# Substitutions in a minibinder against the Treponema Lj965 prophage protein

The surface covered on the Lj965 prophage protein from Treponema is made of loops, including the C-terminal tail. It presents leucine, isoleucine and phenylalanine side chains alongside hydroxyl and acidic groups. A 71-residue minibinder lies against it with its first and third helices. All structures and binding outcomes here come from computation, not from measurement.

Target sequence: MVYNINMSGNLSKEEIEYLLNLEKNCKSSQKYIFPSLGGKIEIELSSTDKKEDFLLDVWRSHIDLTRTKFQNRARNTIPILRLDINSAPHKNPDGVQLGGTHFHIYREGYGDKFAYPLPDEFADCKSPGEFLEKFMDYCHIIKKPIIEEDLFV

Starting binder: QSPSERTVDPMRPALGRLAAMVEGADRPLFDRIERAFERAADPDASDDEVVAAYHEFAGLGREFLRRKRNQ

The predicted pose of the binder on its target:
């Protein structure tokens, strides 16, 4: 797609590090419910200094209760972090293959196309809620949204 | 294991937790929850039937828990 080459929105390594390290805060005091089958929520965040806006996306697959995805988007559009759980296997641009549970980090020149094994912080997670909590920590979300879990764990 | 089985499997222990809380006045609501589980667990259920049964199960389960907190 030619637009990837022509878009000035590609982040430099320095911009990625800046955005990844910013402390982020949920804008709303409303309560959210962890998505049920086929559901998705998008939660608005801002940096502590209010100069950058972010979204936290939480998604659950249409039929498989164990398949979830969490994503942090910078400037409301650019995926900088994504955790895929029980998803399809992923093949990186360099040919490395990851299983269905993997972690995307934005890489200059590649966007969100590179995935990695889960960081060690996730090693003890057993439920989608535990994974989401650690993902929010990894994103540096300080004032966290209130996300109530469904009946299922 | 199929995607629908990965949805039904967690419903089973959830049903068990609700069953352990049932008292006399709770029985009609619990019976509805149990019937929704049975529809989802039917081996002949389509994916759409599993999803519909899941949503009914979850909604009634949340109502059951809400009532127990208010007792």
């Amino acid at each position: 797609m030619v637009y990837n080459i022509n878009m000035s929105g590609n982040l430099s390594k320095e911009e990625i590090e800046y955005l990844l390290n910013l402390e982020k805060n949920c804008k709303s005091s409303q309560k959210y419910i962890f998505p049920s089958l086929g559901g998705k929520i998008e939660i608005e965040l801002s940096s502590t200094d209010k100069k950058e806006d972010f979204l936290l996306d939480v998604w659950r697959s249409h039929i498989d209760l164990t398949r979830t995805k969490f994503q942090n988007r910078a400037r409301n559009t650019i995926p900088i972090l994504r955790l895929d759980i029980n998803s399809a296997p992923h093949k990186n641009p360099d040919g490395v293959q990851l299983g269905g549970t993997h972690f995307h980090i934005y890489r200059e020149g590649y966007g969100d196309k590179f995935a990695y094994p889960l960081p060690d912080e996730f090693a003890d997670c057993k439920s989608p809620g535990e994974f989401l909590e650690k993902f929010m920590d990894y994103c540096h979300i300080i004032k966290k949204p209130i996300i109530e879990e469904d009946l299922f764990v | 294991q199929s995607p629908s089985e990965r949805t039904v499997d967690p419903m089973r222990p959830a049903l068990g937790r609700l069953a352990a809380m049932v008292e006399g006045a709770d029985r009609p609501l619990f019976d509805r929850i149990e019937r929704a589980f049975e529809r989802a667990a039917d081996p002949d259920a389509s994916d759409d039937e599993v999803v519909a049964a899941y949503h009914e199960f979850a909604g009634l389960g949340r109502e059951f828990l809400r009532r127990k907190r208010n007792q």

Each mutant is made from the running best and compared with it. Substitutions are always in the binder.

## Mutant 1

With p.Ser4Leu, p.Arg6Tyr, p.Tyr54Ile and p.Leu65Lys, computed binding goes down. In the starting binder, Ser4 rests on target Ile63, Arg6 forms a salt bridge with target Asp64, and Tyr54 lies against target Ser36, Leu37 and Leu65. The binder's own Leu65 only grazes target Leu151.

The mutant cannot be placed reliably on the target. Losing the charge at 6 or the ring at 54 could be responsible, and the starting design stays the running best.

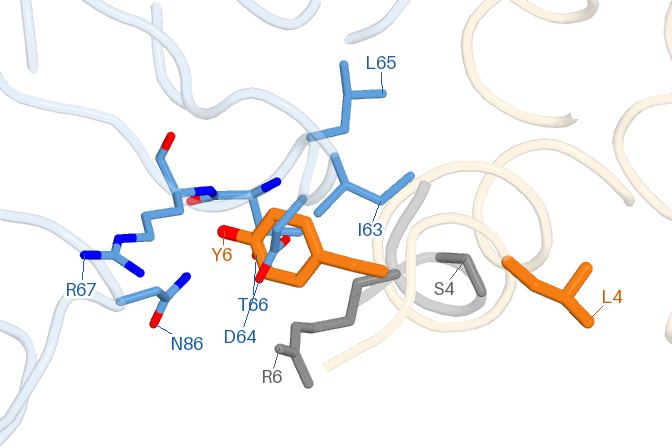
Substitutions p.Arg6Tyr and p.Ser4Leu are overlaid on the earlier pose near target Ile63, Asp64 and Thr66, with old side chains gray, new ones orange and target residues blue. Only one of the repeated predictions is pictured each time, with dashes for its possible hydrogen bonds; some don't hold up in repeat predictions, and the text doesn't count them.

## Mutant 2

Pairing p.Tyr54Phe with p.Ala58Glu in helix 3 sends computed binding up sharply. Without its hydroxyl, the ring at 54 leaves target Ser36, keeps target Leu37 and Leu65, and reaches target Phe152. Glu58 lies against that phenylalanine as alanine did, but adds a hydrogen bond to target Ser36.

Binder His55 now bonds to the same serine, binder Pro10 meets target Phe152, and binder Arg62 moves its salt bridge from target Asp150 to Glu148. A plausible reading is that the ring gets nonpolar neighbours while the serine gets a good hydrogen-bond acceptor, though neither substitution is tested alone. Both are carried forward.

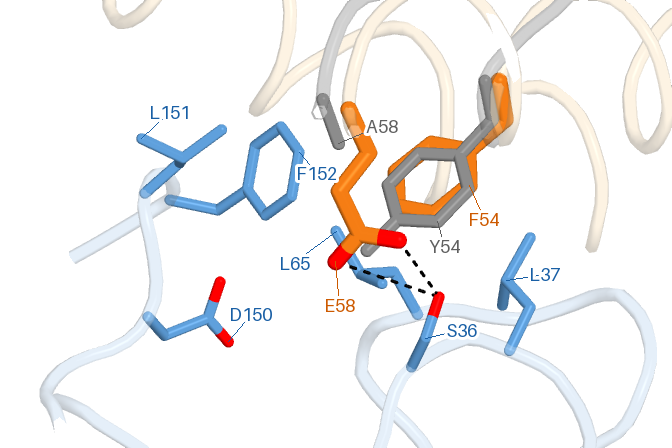
Substitutions p.Tyr54Phe and p.Ala58Glu appear with target Ser36, Leu37, Leu65 and Phe152.

## Mutant 3

The combination p.Arg6Thr, p.Arg17Tyr, p.Glu58Asn and p.Arg62His takes computed binding far down. The replaced arginines at 6 and 62 make salt bridges with target Asp64 and Glu148. Binder Arg17 hydrogen-bonds to the backbone of target Leu151, and binder Glu58 to target Ser36. No dependable complex emerges, perhaps because so much polar anchoring changes at once.

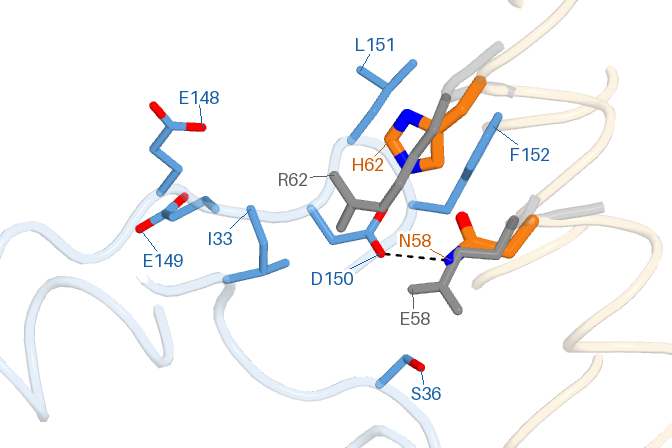
Substitutions p.Arg62His and p.Glu58Asn are shown near target Ser36, Glu148 and Phe152.

## Mutant 4

After p.Phe57Trp and p.Glu58Tyr, computed binding goes down. Both new rings keep contact with target Phe152 and extend to target Leu151. Tyr58 also touches target Ser36, but that serine loses its hydrogen bonds from binder positions 58 and 55. The added packing apparently does not make up for the lost polar pairing.

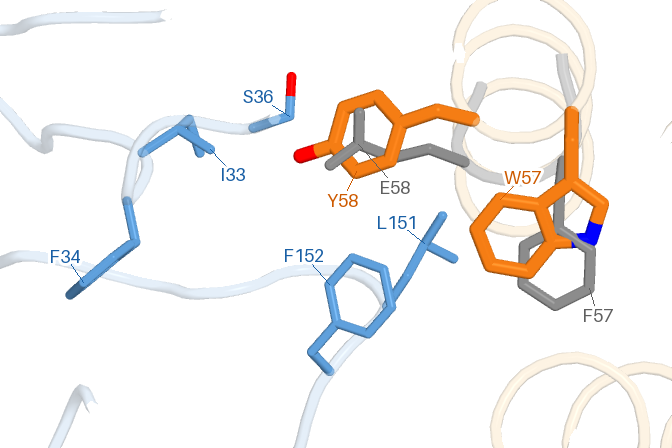
Target Ser36, Leu151 and Phe152 are drawn around p.Glu58Tyr and p.Phe57Trp.

## Mutant 5

This mutant carries p.Asp47Glu, p.Val51Glu, p.Phe54Lys and p.Glu58Leu, and computed binding goes down steeply. In the running best, Asp47 and Val51 sit against target Ile63, while binder Phe54 lies among hydrophobic side chains. The mutant has no trustworthy placement. Likely costs are the new charges at 51 and 54, which are hard to bury, and a leucine that cannot hydrogen-bond to target Ser36.

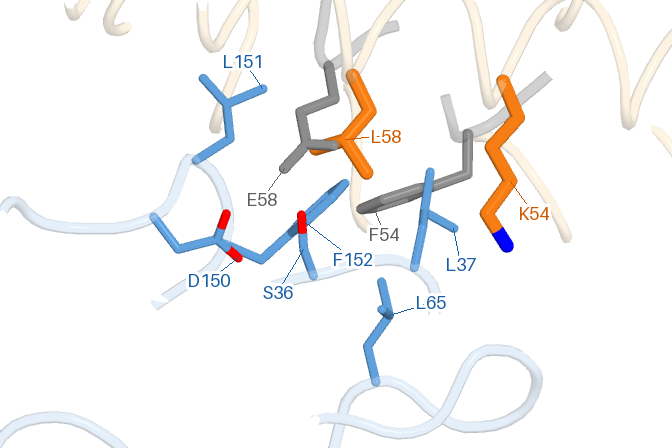
Substitutions p.Glu58Leu and p.Phe54Lys appear beside target Ser36, Leu37, Leu65 and Phe152.

## Mutant 6

Together, p.Val8Leu, p.Pro10Ala, p.Glu34Gln and p.His55Phe bring computed binding down a long way. Binder positions 8 and 34 make no lasting target contact before or after. Ala10 still meets target Leu65 but misses target Phe152, and Phe55 keeps target Leu37 but cannot bond to target Ser36.

Elsewhere, binder Asp47 leaves target Ile63, and binder Arg62 trades target Glu148 and Leu151 for Asp150. The losses are too scattered to blame on one substitution.

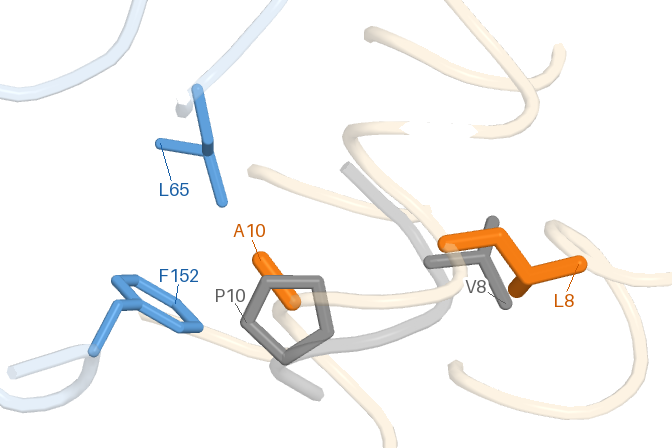
Substitutions p.Pro10Ala and p.Val8Leu are drawn with target Leu65 and Phe152.

## Mutant 7

With p.Arg6Lys and p.Phe54Arg, computed binding goes down heavily, and the binder's position becomes uncertain. Lysine at least preserves the charge that pairs with target Asp64. The stronger suspect is Arg54, which puts a charge where a ring lay against target Leu37, Leu65 and Phe152.

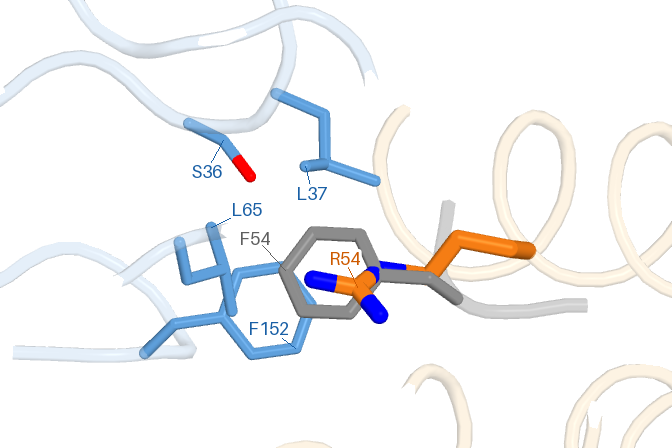
Substitution p.Phe54Arg is shown among target Leu37, Leu65 and Phe152.

## Mutant 8

On its own, p.Glu58Pro drives computed binding far down. No reliable bound arrangement is found. Proline removes the side-chain hydrogen bond to target Ser36 and, lacking a backbone NH, may also distort helix 3 where it meets the target.

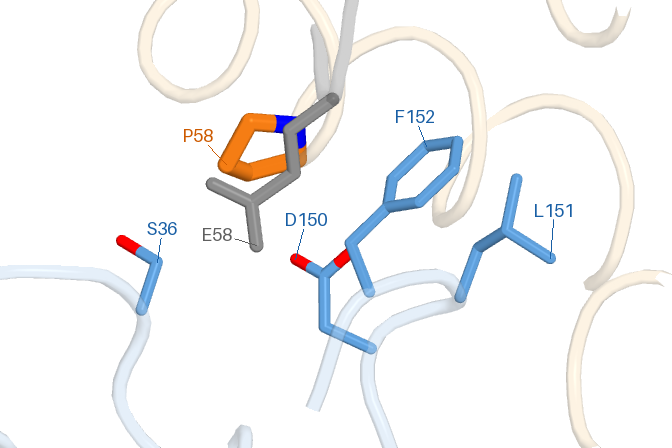
Substitution p.Glu58Pro appears next to target Ser36 and Phe152.

## Mutant 9

The single substitution p.Glu58Phe makes computed binding go down by a large margin. The ring lies against target Asp150, Leu151 and Phe152, and binder Met11 gains contact with that phenylalanine. However, target Ser36 loses its hydrogen bonds to binder positions 58 and 55, and binder Arg62 comes off target Leu151. With position 58 isolated, the inference is that it needs glutamate's polar tip more than extra contact area.

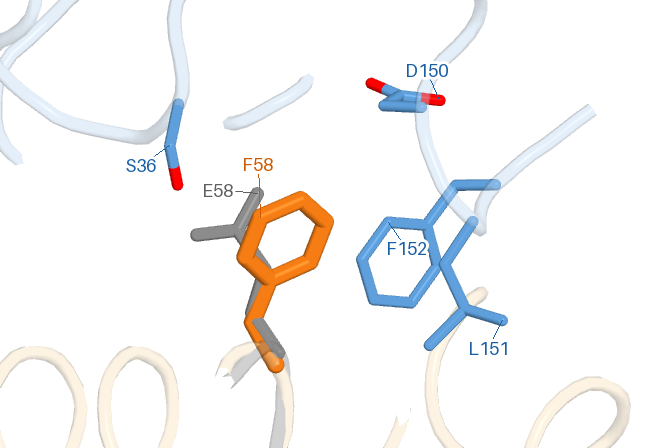
Target Ser36, Asp150, Leu151 and Phe152 are drawn with p.Glu58Phe.

## Mutant 10

For p.Arg6Asn with p.Val51Ile, computed binding goes down. Asn6 stays against target Asp64 and Thr66, but offers the aspartate a neutral hydrogen bond in place of a salt bridge. Ile51 touches target Ile63 as valine did.

Binder Leu18 gains target Leu151, while binder Thr7, Pro10 and Val50 lose packing on target Leu65, Phe152 and Ile63, respectively. Either the missing charge or the altered seating could explain the decline.

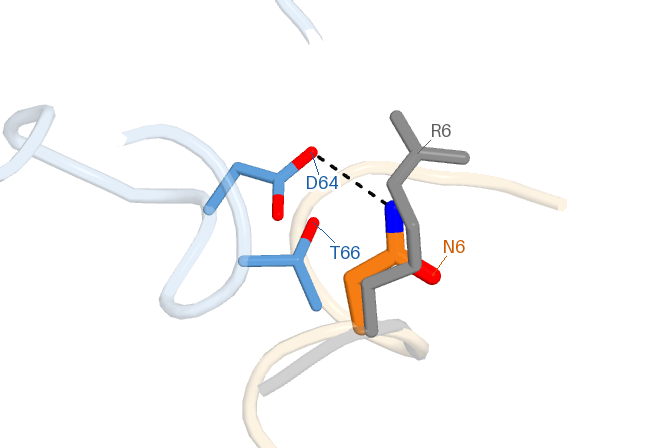
Substitution p.Arg6Asn is shown beside target Asp64 and Thr66.

## Mutant 11

Introducing p.Glu58Ala and p.Gly61Ala sends computed binding down sharply. Ala58 only brushes target Phe152 and cannot bond to target Ser36, while position 61 hardly reaches target Leu151 in either form. Binder His55, Arg17 and Arg62 also lose their polar links to target Ser36, Leu151 and Glu148. Given the other results at 58, the return to alanine is the likelier cause.

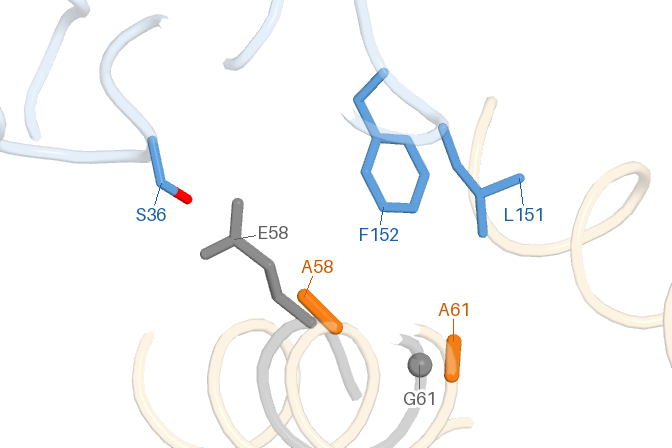
Substitutions p.Glu58Ala and p.Gly61Ala appear with target Ser36, Leu151 and Phe152.

## Mutant 12

With p.Val50Leu alone, computed binding goes up. This helix 3 position rests on target Ile63 both before and after, while binder Pro3 and Ser4 ease away from that isoleucine. The contacts do not explain the gain, although leucine's greater preference for helices may contribute. Leu50 joins the running best.

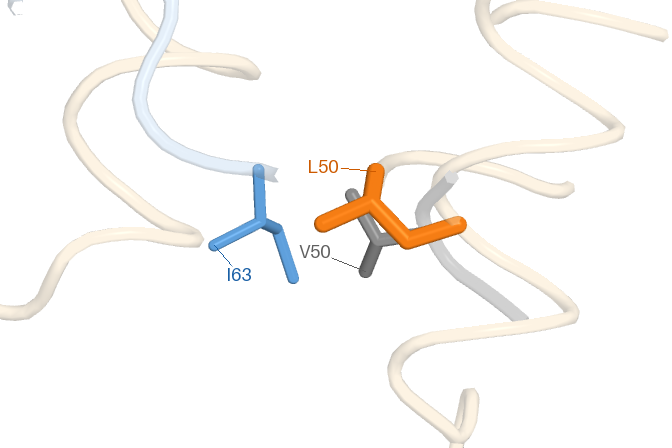
Substitution p.Val50Leu is drawn next to target Ile63.

## Mutant 13

This mutant carries p.Pro10Leu, p.Ala14Leu, p.Asp48Glu and p.Gly61Ala, and computed binding goes up. In helix 1, Leu10 keeps target Leu65 and adds target Thr66, while Leu14 keeps target Phe152 and adds target Leu151. Binder Glu48 and Ala61 make no persistent target contact.

Broader nonpolar coverage, and perhaps a more regular helix without proline, could account for the gain, but no substitution is isolated. It comes despite the loss of hydrogen bonds from binder His55 to target Ser36 and from binder Arg62 to the backbone of target Glu149. All four substitutions are carried forward.

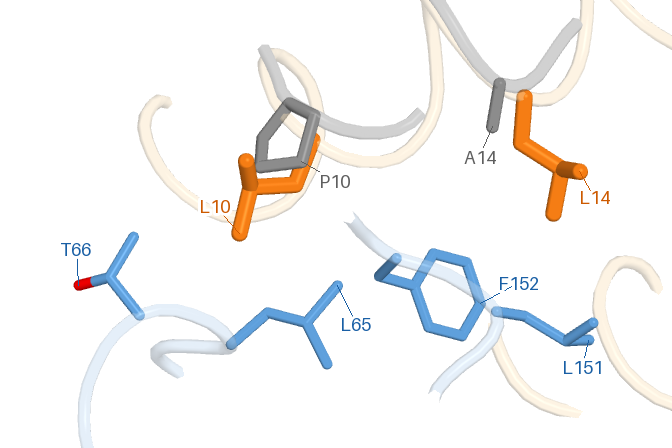
Substitutions p.Pro10Leu and p.Ala14Leu are shown with target Leu65, Thr66, Leu151 and Phe152.

## Mutant 14

Combining p.Met11Tyr, p.Arg17Leu, p.Glu58Leu and p.Arg62Tyr takes computed binding far down. In the running best, Met11 skims target Phe152 and Arg62 leans on target Leu151. The mutant yields no credible complex. Its new leucines cannot reproduce the hydrogen bonds from binder Arg17 to the target Leu151 backbone and from binder Glu58 to target Ser36, which probably contributes.

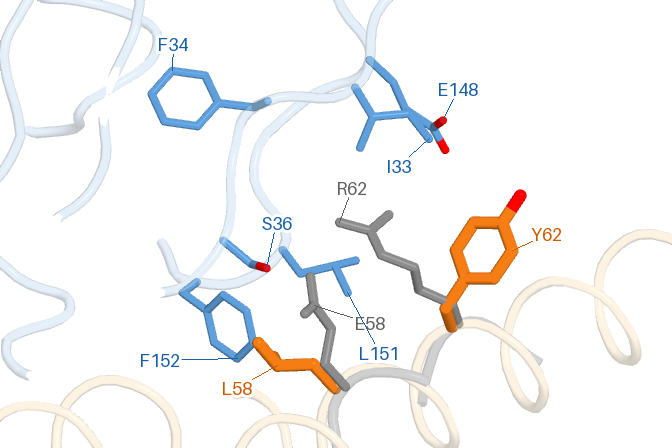
Substitutions p.Glu58Leu and p.Arg62Tyr are overlaid on the earlier pose near target Ser36, Glu148, Leu151 and Phe152.

## Mutant 15

When p.Arg6Tyr accompanies p.Phe54Arg, computed binding goes down steeply. The binder cannot be positioned with any certainty. Tyrosine has no charge to pair with target Asp64, and arginine again replaces the ring facing target Leu37, Leu65 and Phe152. Along with mutants 5 and 7, this suggests that the patch tolerates positive charge poorly, although position 54 never changes alone.

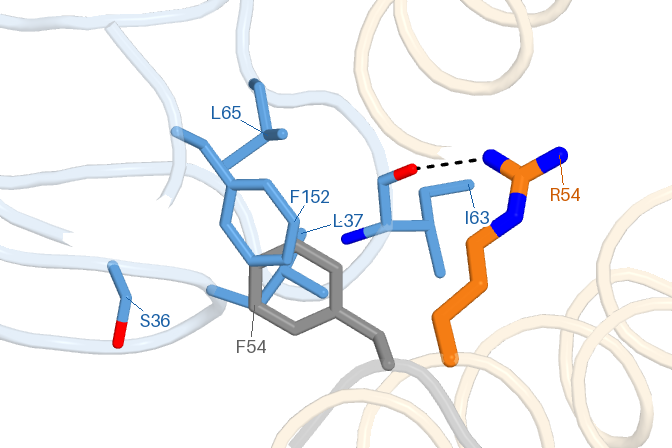
Target Leu37, Ile63, Leu65 and Phe152 are drawn around p.Phe54Arg.

## Mutant 16

By itself, p.Met11Arg brings computed binding down a long way. Where methionine only skims target Phe152, arginine presses against target Leu65, Leu151 and Phe152 and comes close to the like charge of target Arg60. Binder Phe54 and Phe57 lose target Phe152, and binder Arg17 loses its bond to the target Leu151 backbone. Both repulsion and displacement of existing contacts seem to be at work.

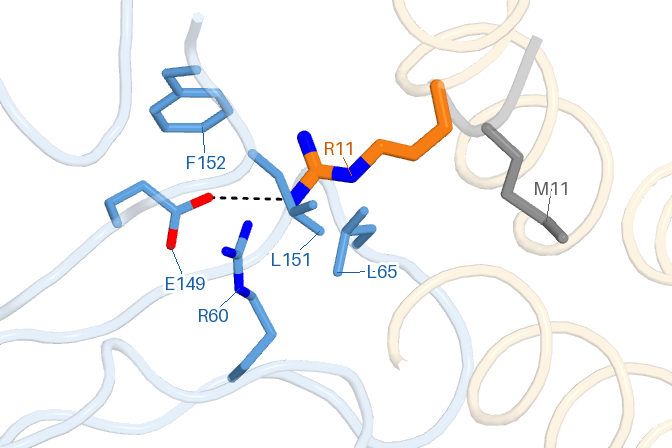
Substitution p.Met11Arg appears with target Arg60, Leu65, Leu151 and Phe152.

## Mutant 17

After p.Ser4Arg, computed binding is essentially unchanged. Near the start of helix 1, both serine and arginine make only glancing contact with target Ile63, so the position looks peripheral. The running best keeps Ser4.

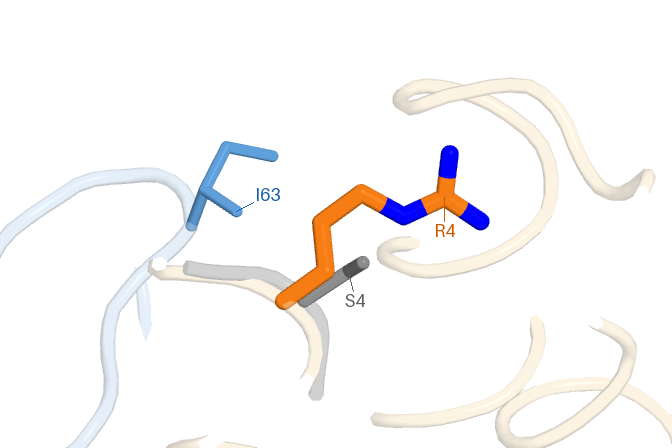
Substitution p.Ser4Arg is shown near target Ile63.

## The resulting design and the target's preferences

The overall best is mutant 13, whose computed binding is far above that of the starting design. It carries p.Pro10Leu, p.Ala14Leu, p.Asp48Glu, p.Val50Leu, p.Tyr54Phe, p.Ala58Glu and p.Gly61Ala, and its interface is predicted with confidence.

Final binder: QSPSERTVDLMRPLLGRLAAMVEGADRPLFDRIERAFERAADPDASDEELVAAFHEFEGLAREFLRRKRNQ

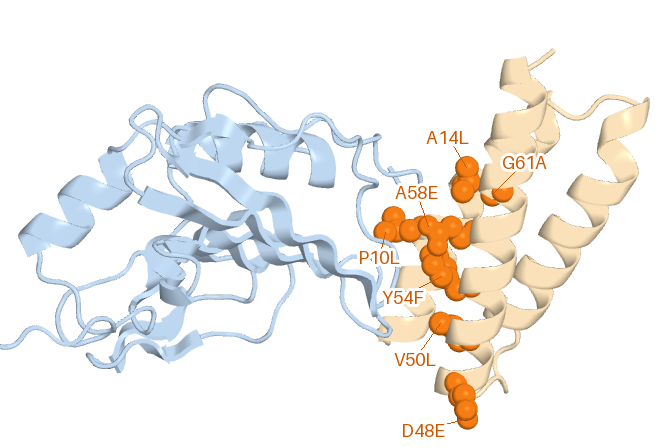
The whole final complex shows the target in pale blue and the binder in pale orange, with side chains that differ from the start as orange spheres.

The predictions favor a nonpolar centre. Binder Phe54 covers target Leu37, Leu65 and Phe152, with binder Phe57 also on that phenylalanine. Leucines at binder positions 10 and 14 extend the coverage to target Thr66 and Leu151. Leucine is also preferred to valine at 50, although it is not a steady contact in the final complex.

Around that centre, they favor specific polar partners. The clearest is binder Glu58 at target Ser36, since every mutant that replaces it lowers computed binding. Binder Arg6 pairs with target Asp64, and binder Arg17 bonds to the backbone of target Leu151. Binder Thr7, which is never varied, bonds to the backbone of target Ile63 and Leu65.

The predictions argue against positive charge at binder positions 11 and 54, against proline or a hydrophobic side chain at 58, and more tentatively against giving up Arg6. Larger nonpolar side chains look most useful where they extend the packing and leave these polar partners in place.